The target is a DUF2917 domain-containing protein from unclassified Caldilineaceae, possibly just one domain of it: MGQEVAIDEKVRVAVRALPAGKIAPRSFVWQGSTHFVIALGRQWVEEVDGVGWRCFLVQTQGQNSFELRWEPVEDEWVLHRGWLVNLV

The starting design is a 68-residue minibinder: SEEERREMVRELTRIVARATRLYERLKRQGFSTAEINEAAYRRYDPIWRRKFGPNSEIYFFFLDPDEQ

In silico complex, binder last:
């Protein structure tokens, strides 16, 4: 498991379709690089100041894991935190 | 809870490492990426749901080299 790092940055996310009309992150751009999601392990809802965020626990290539959060009304994505194996 | 989240990250890391090895083996045997993603789902989703609940699912999206 990588080292937990707080990020809290807006990110651009490409989405993919899941069954039943749901979406999930396909890739996101962070620190000038595109990170492709290879596994989606958990979805849940967090309420922050009365606003519901759909959260996604994902893993990308290189064994890094990330928590992405989506606010569907404004269509905003935040990279909340990561568990990073290589911090270089 | 944060302890549950840490456990989920740990388990996801373990499962993806195993699924990556499965991907490499099946790819050498000539299976398509779509077949491999399905095989990984069938093998690991029951384990994931047993640990984290019936409403949790795990999906795999190993990339076809031709799609990158």
């Amino acid at each position: 498991m990588g080292q937990e790092v707080a990020i809290d940055e807006k990110v651009r996310v490409a989405v993919r379709a899941l069954p039943a009309g749901k979406i999930a992150p396909r890739s996101f751009v962070w620190q000038g690089s595109t990170h492709f999601v290879i596994a989606l392990g958990r979805q849940w809802v967090e309420e922050v100041d009365g606003v519901g965020w759909r959260c996604f626990l994902v893993q990308t290539q290189g064994q890094n894991s990330f928590e992405l959060r989506w606010e569907p009304v404004e269509d905003e994505w935040v990279l909340h935190r990561g568990w990073l194996v290589n911090l270089v | 809870s944060e302890e549950e989240r840490r456990e989920m990250v740990r388990e996801l890391t373990r499962i993806v490492a195993r699924a990556t090895r499965l991907y490499e083996r099946l790819k050498r045997q000539g299976f398509s990426t779509a077949e491999i993603n399905e095989a990984a789902y069938r093998r690991y989703d029951p384990i994931w749901r047993r640990k984290f609940g019936p409403n949790s699912e795990i999906y795999f999206f190993f990339l076809d080299p031709d799609e990158q």

The site lies mostly on the target's strands. The binder's first helix rests against target Trp44, Leu57, Gln59 and Trp83, with charged Arg42, Glu67 and Arg81 also in reach. A binder loop runs along target residues 36 to 40, pairing backbone to backbone with Ile38 and Leu40.

All structures and binding changes here are computed, not measured. Each mutant is made from, and compared with, the best design so far, called the baseline.

## Mutant 1: R5L

Q: Any binding penalty from R5L?

A: None; the prediction is a bonus. In the binder's first helix, Arg5 forms a salt bridge with target Glu67 but sits near the like-charged Arg81. Leucine gives up both while still touching target Trp44 and Trp83, so this aromatic patch seems to prefer a nonpolar partner. R5L joins the baseline.

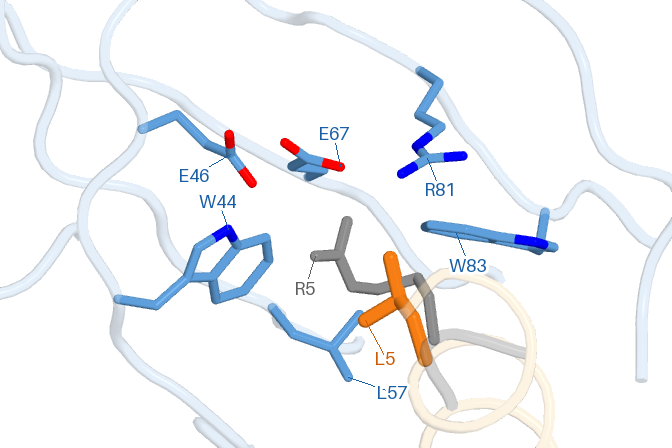
R5L, with the old side chain gray, the new one orange, and target residues including Trp44, Glu67, Arg81 and Trp83 blue. Only one of the repeated predictions is pictured each time, with dashes for its possible hydrogen bonds; the discussion ignores those that don't recur across predictions.

## Mutant 2: V9L+W48L

Q: What does V9L+W48L do to binding?

A: It sharply impairs predicted binding. Binder Leu9 keeps valine's target neighbors, Met1, Leu57 and Trp83. In the second helix, replacing Trp48 removes a hydrogen bond to the backbone of target Gly41 and most of the packing there. Either edit could be responsible, and neither is kept.

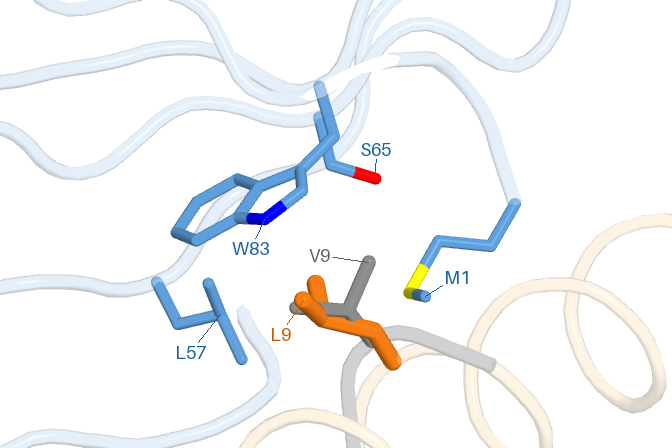
V9L among target Met1, Leu57, Ser65 and Trp83.

## Mutant 3: L63V

Q: Is L63V expected to increase affinity?

A: No; little change is expected, and the baseline stands. Leu63, in the binder loop, leans on target Phe36, which the shorter valine no longer reliably reaches. That contact apparently contributes little.

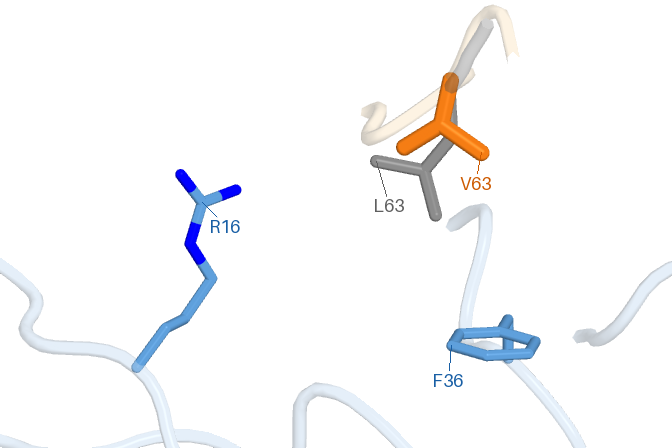
L63V near target Arg16 and Phe36.

## Mutant 4: T13L+F61L

Q: Does T13L+F61L carry a binding penalty?

A: None is predicted, and no bonus either. Binder Leu13 meets target Met1 and Gln63 and hydrogen bonds to Gln59 through its backbone. Binder Leu61 trades the ring's packing against target Arg16, Leu18 and Ile38 for contacts with Val37 and Arg26, preserving the backbone pairing with Ile38. Gains and losses may cancel; the baseline stays.

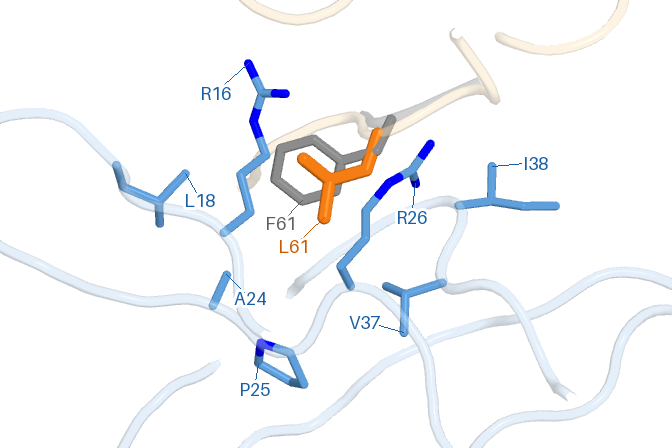
F61L with target Arg16, Leu18, Arg26, Val37 and Ile38.

## Mutant 5: M8S+F62V

Q: How does M8S+F62V affect binding?

A: It weakens modelled binding, so the pair is dropped. Binder position 8 still touches target Arg42, and position 62 only grazes target Ile38 before and after. Serine offers less nonpolar surface than methionine, and binder Phe60 loses contact with target Ala39; either might matter.

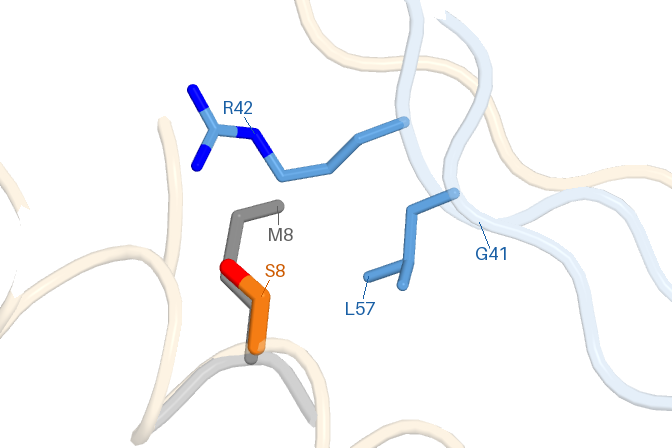
M8S beside target Gly41, Arg42 and Leu57.

## Mutant 6: S56L+I58H

Q: Should S56L+I58H raise affinity?

A: No; a decrease is expected, and the baseline holds. In the binder loop, Leu56 brushes target Arg42 where serine had no lasting contact, and His58 sits more firmly on target Gly41 than isoleucine did. These added contacts don't explain the loss.

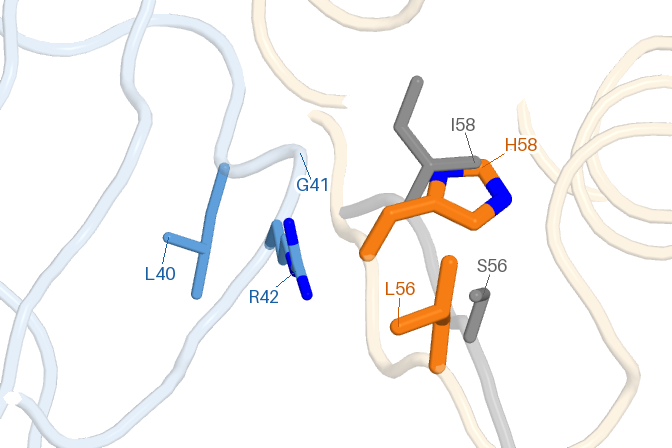
S56L+I58H alongside target Leu40, Gly41 and Arg42.

## Mutant 7: F60G

Q: Any cost to binding from F60G?

A: Yes, a predicted penalty, so binder Phe60 stays. Its ring covers target Ala39. With glycine, the loop's backbone pairing shifts: Gly60 bonds to target Leu40, and binder Phe62 replaces Phe61 opposite target Ile38. Phe61 also loses its packing against target Arg16 and Ile38. The ring at 60 probably helps hold the loop in register.

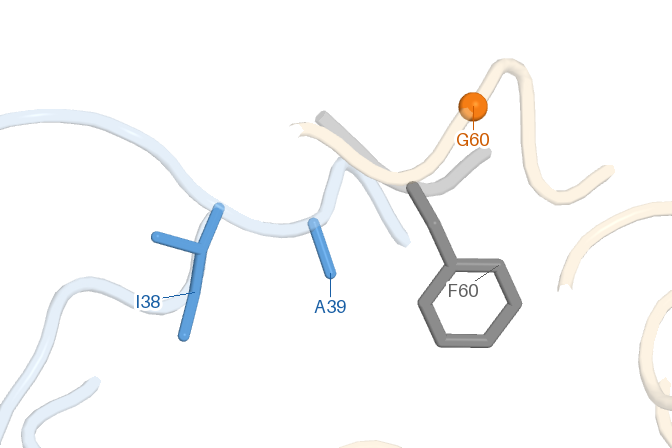
F60G next to target Ile38 and Ala39.

## Mutant 8: E4D+S56E

Q: What happens to binding with E4D+S56E?

A: Predicted binding improves, and both edits enter the baseline. The shorter Asp4 gives up the helix's faint contact from that position to target Arg42, while Glu56 in the loop gains one. Binder Trp48 loses its hydrogen bond to target Gly41. An acid may be better placed near Arg42 from the loop, but such light contacts leave the cause uncertain.

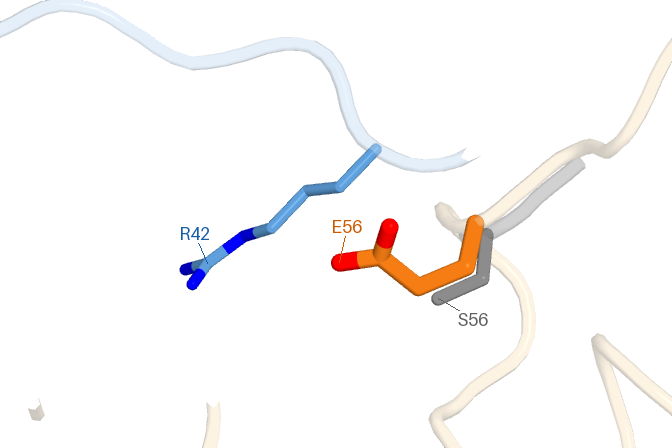
S56E near target Arg42.

## Mutant 9: I58M+Y59K

Q: Is higher affinity expected from I58M+Y59K?

A: No; it is expected to stay about level, and neither edit is kept. Binder Met58 skims target Leu40 and Gly41, as isoleucine did. Binder Lys59 loses tyrosine's packing against Leu40 but retains the backbone hydrogen bond, suggesting that the backbone matters more here than the side chain.

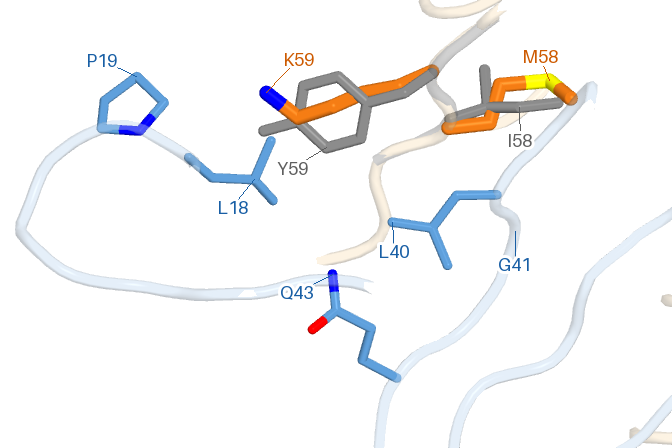
I58M+Y59K with target Leu18, Leu40, Gly41 and Gln43.

## Mutant 10: V9L

Q: Any binding penalty from V9L alone?

A: Yes, the model predicts one, so Val9 remains. Leucine touches the same target residues, Met1, Leu57 and Trp83, but binder Leu5 shifts from target Trp44 to Leu57. The extra bulk may nudge the helix out of a snug fit. The steeper drop in mutant 2 suggests W48L added harm of its own.

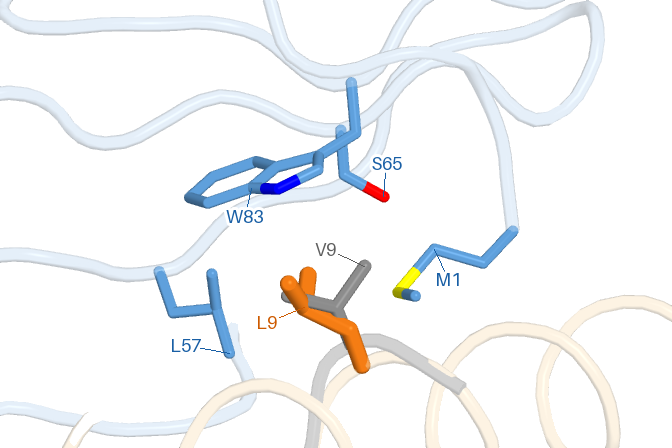
V9L against target Met1, Leu57, Ser65 and Trp83.

## Mutant 11: V9M+V16F

Q: What does V9M+V16F do to binding?

A: It greatly weakens computed binding and is discarded. Binder Met9 exchanges target Met1 for Ser65, while Phe16 adds target Ala39 to valine's contacts with Ile38 and Gln59. Both edits enlarge the helix's binding face, so crowding is plausible, though their shares can't be separated.

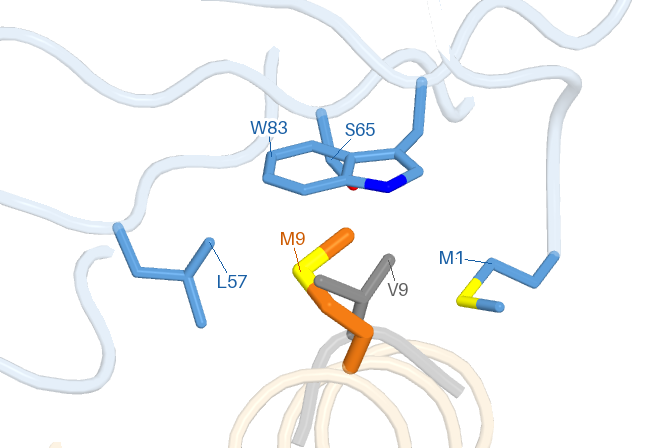
V9M amid target Met1, Leu57, Ser65 and Trp83.

## Mutant 12: W48Q+I58Y

Q: Is W48Q+I58Y expected to strengthen binding?

A: No; a large decrease is expected, leaving the baseline as it is. Binder Gln48 loses tryptophan's contact with target Gly41, and Tyr58 settles against that glycine. Binder Phe61 also loses its backbone bond to target Ile38, so the pair may unseat the loop.

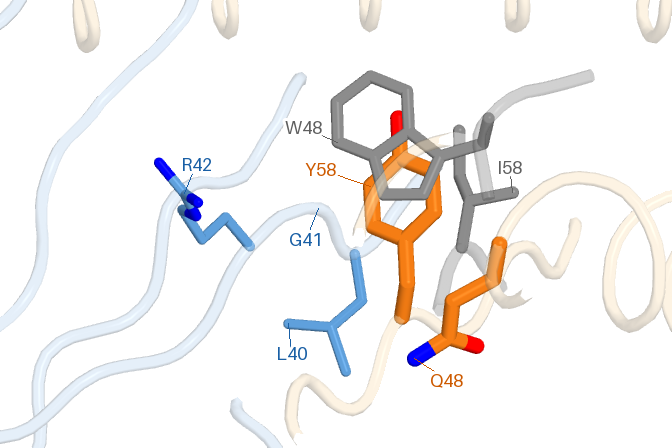
W48Q+I58Y by target Leu40, Gly41 and Arg42.

## Mutant 13: L12F+Y59I

Q: Does binding pay a price for L12F+Y59I?

A: No; a gain is predicted, and this becomes the baseline. Binder Phe12 keeps leucine's contacts with target Leu57 and Gln59 and spreads onto Ala39, Leu40, Gly41 and Val58. Small alanine and glycine plausibly leave room for a ring. Binder Ile59 keeps only the backbone bond to target Leu40, and binder Thr13 loses its hydrogen bond to target Gln59. Neither edit is tested alone, so the gain belongs to the pair.

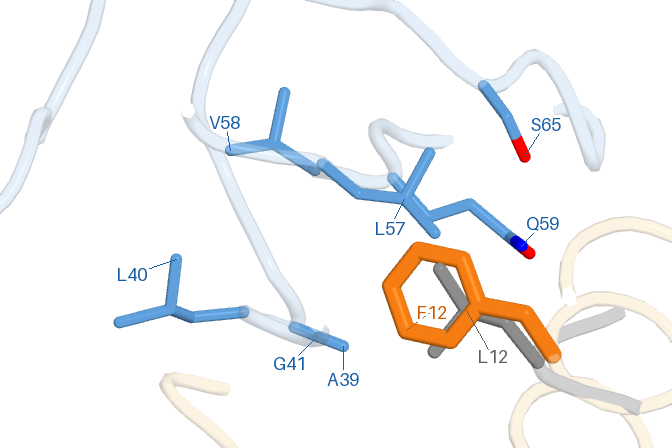
L12F over target Ala39, Leu40, Gly41, Leu57, Val58 and Gln59.

## Mutant 14: R6A

Q: How does R6A change binding?

A: It leaves predicted binding about the same and isn't adopted. Binder Arg6 reaches from the first helix to target Met1, whereas alanine has no stable partner. That contact seems dispensable.

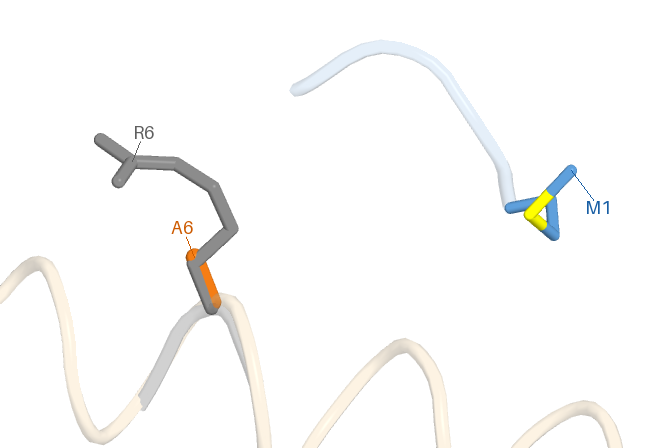
R6A beside target Met1.

## Mutant 15: M8E+E56W

Q: Should affinity rise with M8E+E56W?

A: No; a steep fall is expected, and the baseline stays. Binder Glu56 by now forms a salt bridge with target Arg42. Trp56 merely lies against that arginine, and binder Glu8 takes over the bridge. However, Glu8 also inherits methionine's place against target Leu57, where partly burying a charge could be costly. Either edit may contribute.

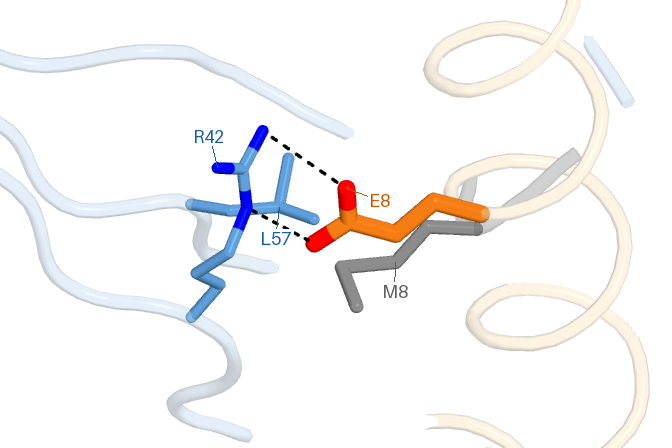
M8E with target Arg42 and Leu57.

## Mutant 16: E57V+F60M

Q: Any binding penalty from E57V+F60M?

A: Yes, a computed penalty, so both are dropped. Binder Val57 removes an acid from the fringe of target Arg42, and Met60 only grazes target Ala39, where phenylalanine rested. Poorer charge pairing and looser packing are both candidates, the latter echoing F60G.

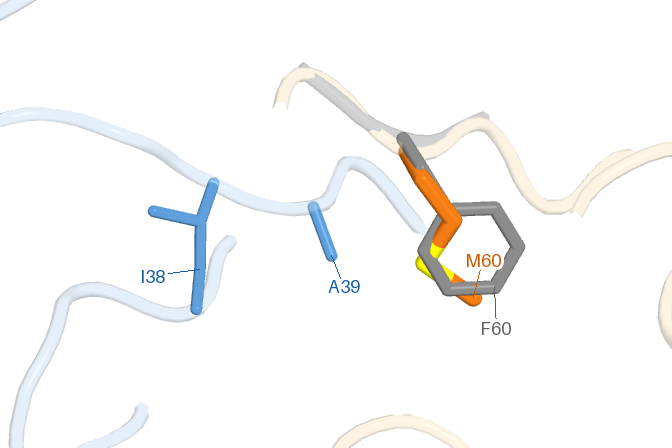
F60M near target Ile38 and Ala39.

## Mutant 17: M8W+F61K

Q: What is the effect of M8W+F61K on binding?

A: It impairs modelled binding and isn't kept. The bulky Trp8 adds target Gly41 to methionine's contacts, while binder Val9 loses target Leu57. Binder Lys61 keeps the backbone pairing but leaves target Leu18 and puts a positive charge beside Arg16. Crowding, repulsion or both could be at work.

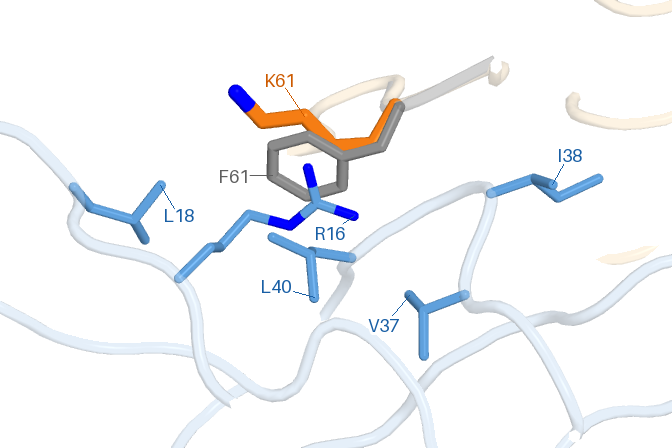
F61K among target Arg16, Leu18 and Ile38.

## Mutant 18: L63K

Q: Is L63K expected to increase affinity?

A: No; essentially no change is expected, so Leu63 stays. Lysine lies against target Phe36 as leucine does, presumably using its hydrocarbon stem. Together with L63V, this suggests a tolerant position.

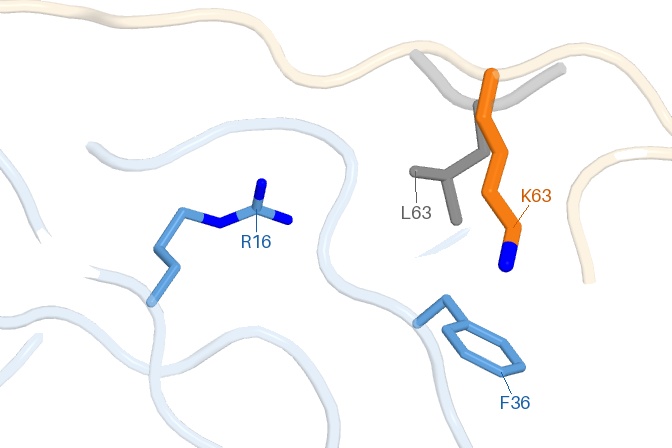
L63K by target Arg16 and Phe36.

## Mutant 19: L5K+W48Y

Q: Is there a binding cost to L5K+W48Y?

A: Yes, one is predicted, and the baseline holds. Binder Lys5 leaves target Trp83 and, like the original arginine, bridges to Glu67 while sitting near Arg81. Binder position 48 only brushes target Gly41 and Arg42 with either ring. The result fits mutant 1, though W48Y could share the blame.

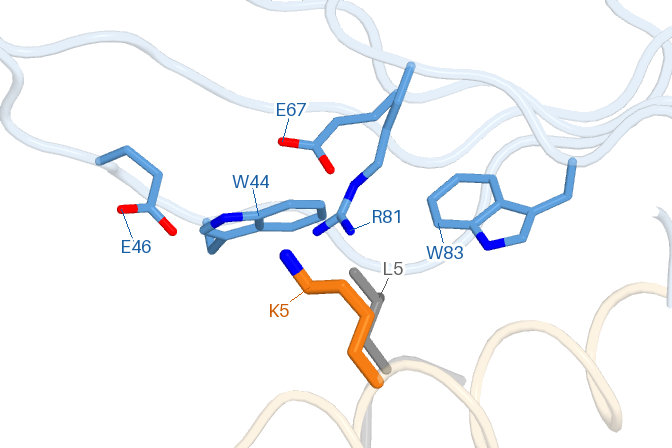
L5K with target Trp44, Glu67, Arg81 and Trp83.

## What the target wants

The best design carries E4D+R5L+L12F+S56E+Y59I. Its predicted binding is far better than the starting design's, and its interface is modelled with confidence.

Its sequence is: SEEDLREMVREFTRIVARATRLYERLKRQGFSTAEINEAAYRRYDPIWRRKFGPNEEIIFFFLDPDEQ

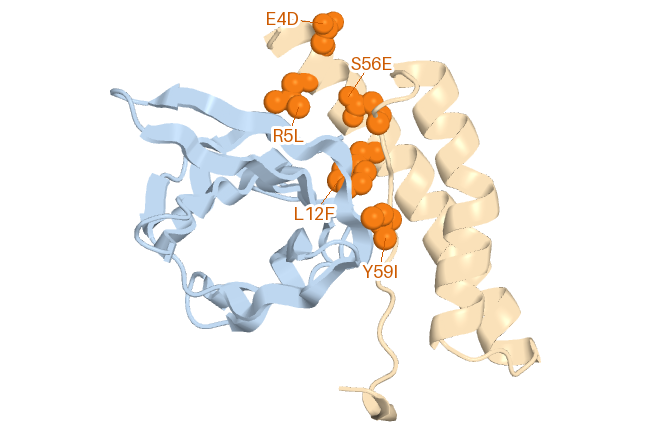
The whole final complex, with the target pale blue, the binder pale orange and the side chains that differ from the start as orange spheres.

The predictions favor a nonpolar, closely sized face on the binder's first helix. That means leucine at 5 against target Trp83, and compact valine at 9 among target Met1, Leu57 and Trp83. On the evidence of paired edits, they also favor Met8, Val16, and Phe12 lying across the target's Ala39 to Gly41 stretch.

In the binder loop, they favor backbone pairing from positions 59 and 61 to target Leu40 and Ile38, with Phe60 on target Ala39. A hydrophobic residue at 61 and an acid at 56, facing target Arg42, also fit the results. Binder Trp48 looks worth keeping despite its light final contact, since every mutant replacing it fares worse. Binder positions 6, 59 and 63 tolerate the side chains tried.

The predictions argue against extra bulk at binder position 9 and against losing the ring at 60. Less directly, they disfavor positive charge at 5 or 61 and negative charge at 8. A new salt bridge or an added contact is not enough by itself: the favored designs combine well-fitted nonpolar packing with a loop that stays in register.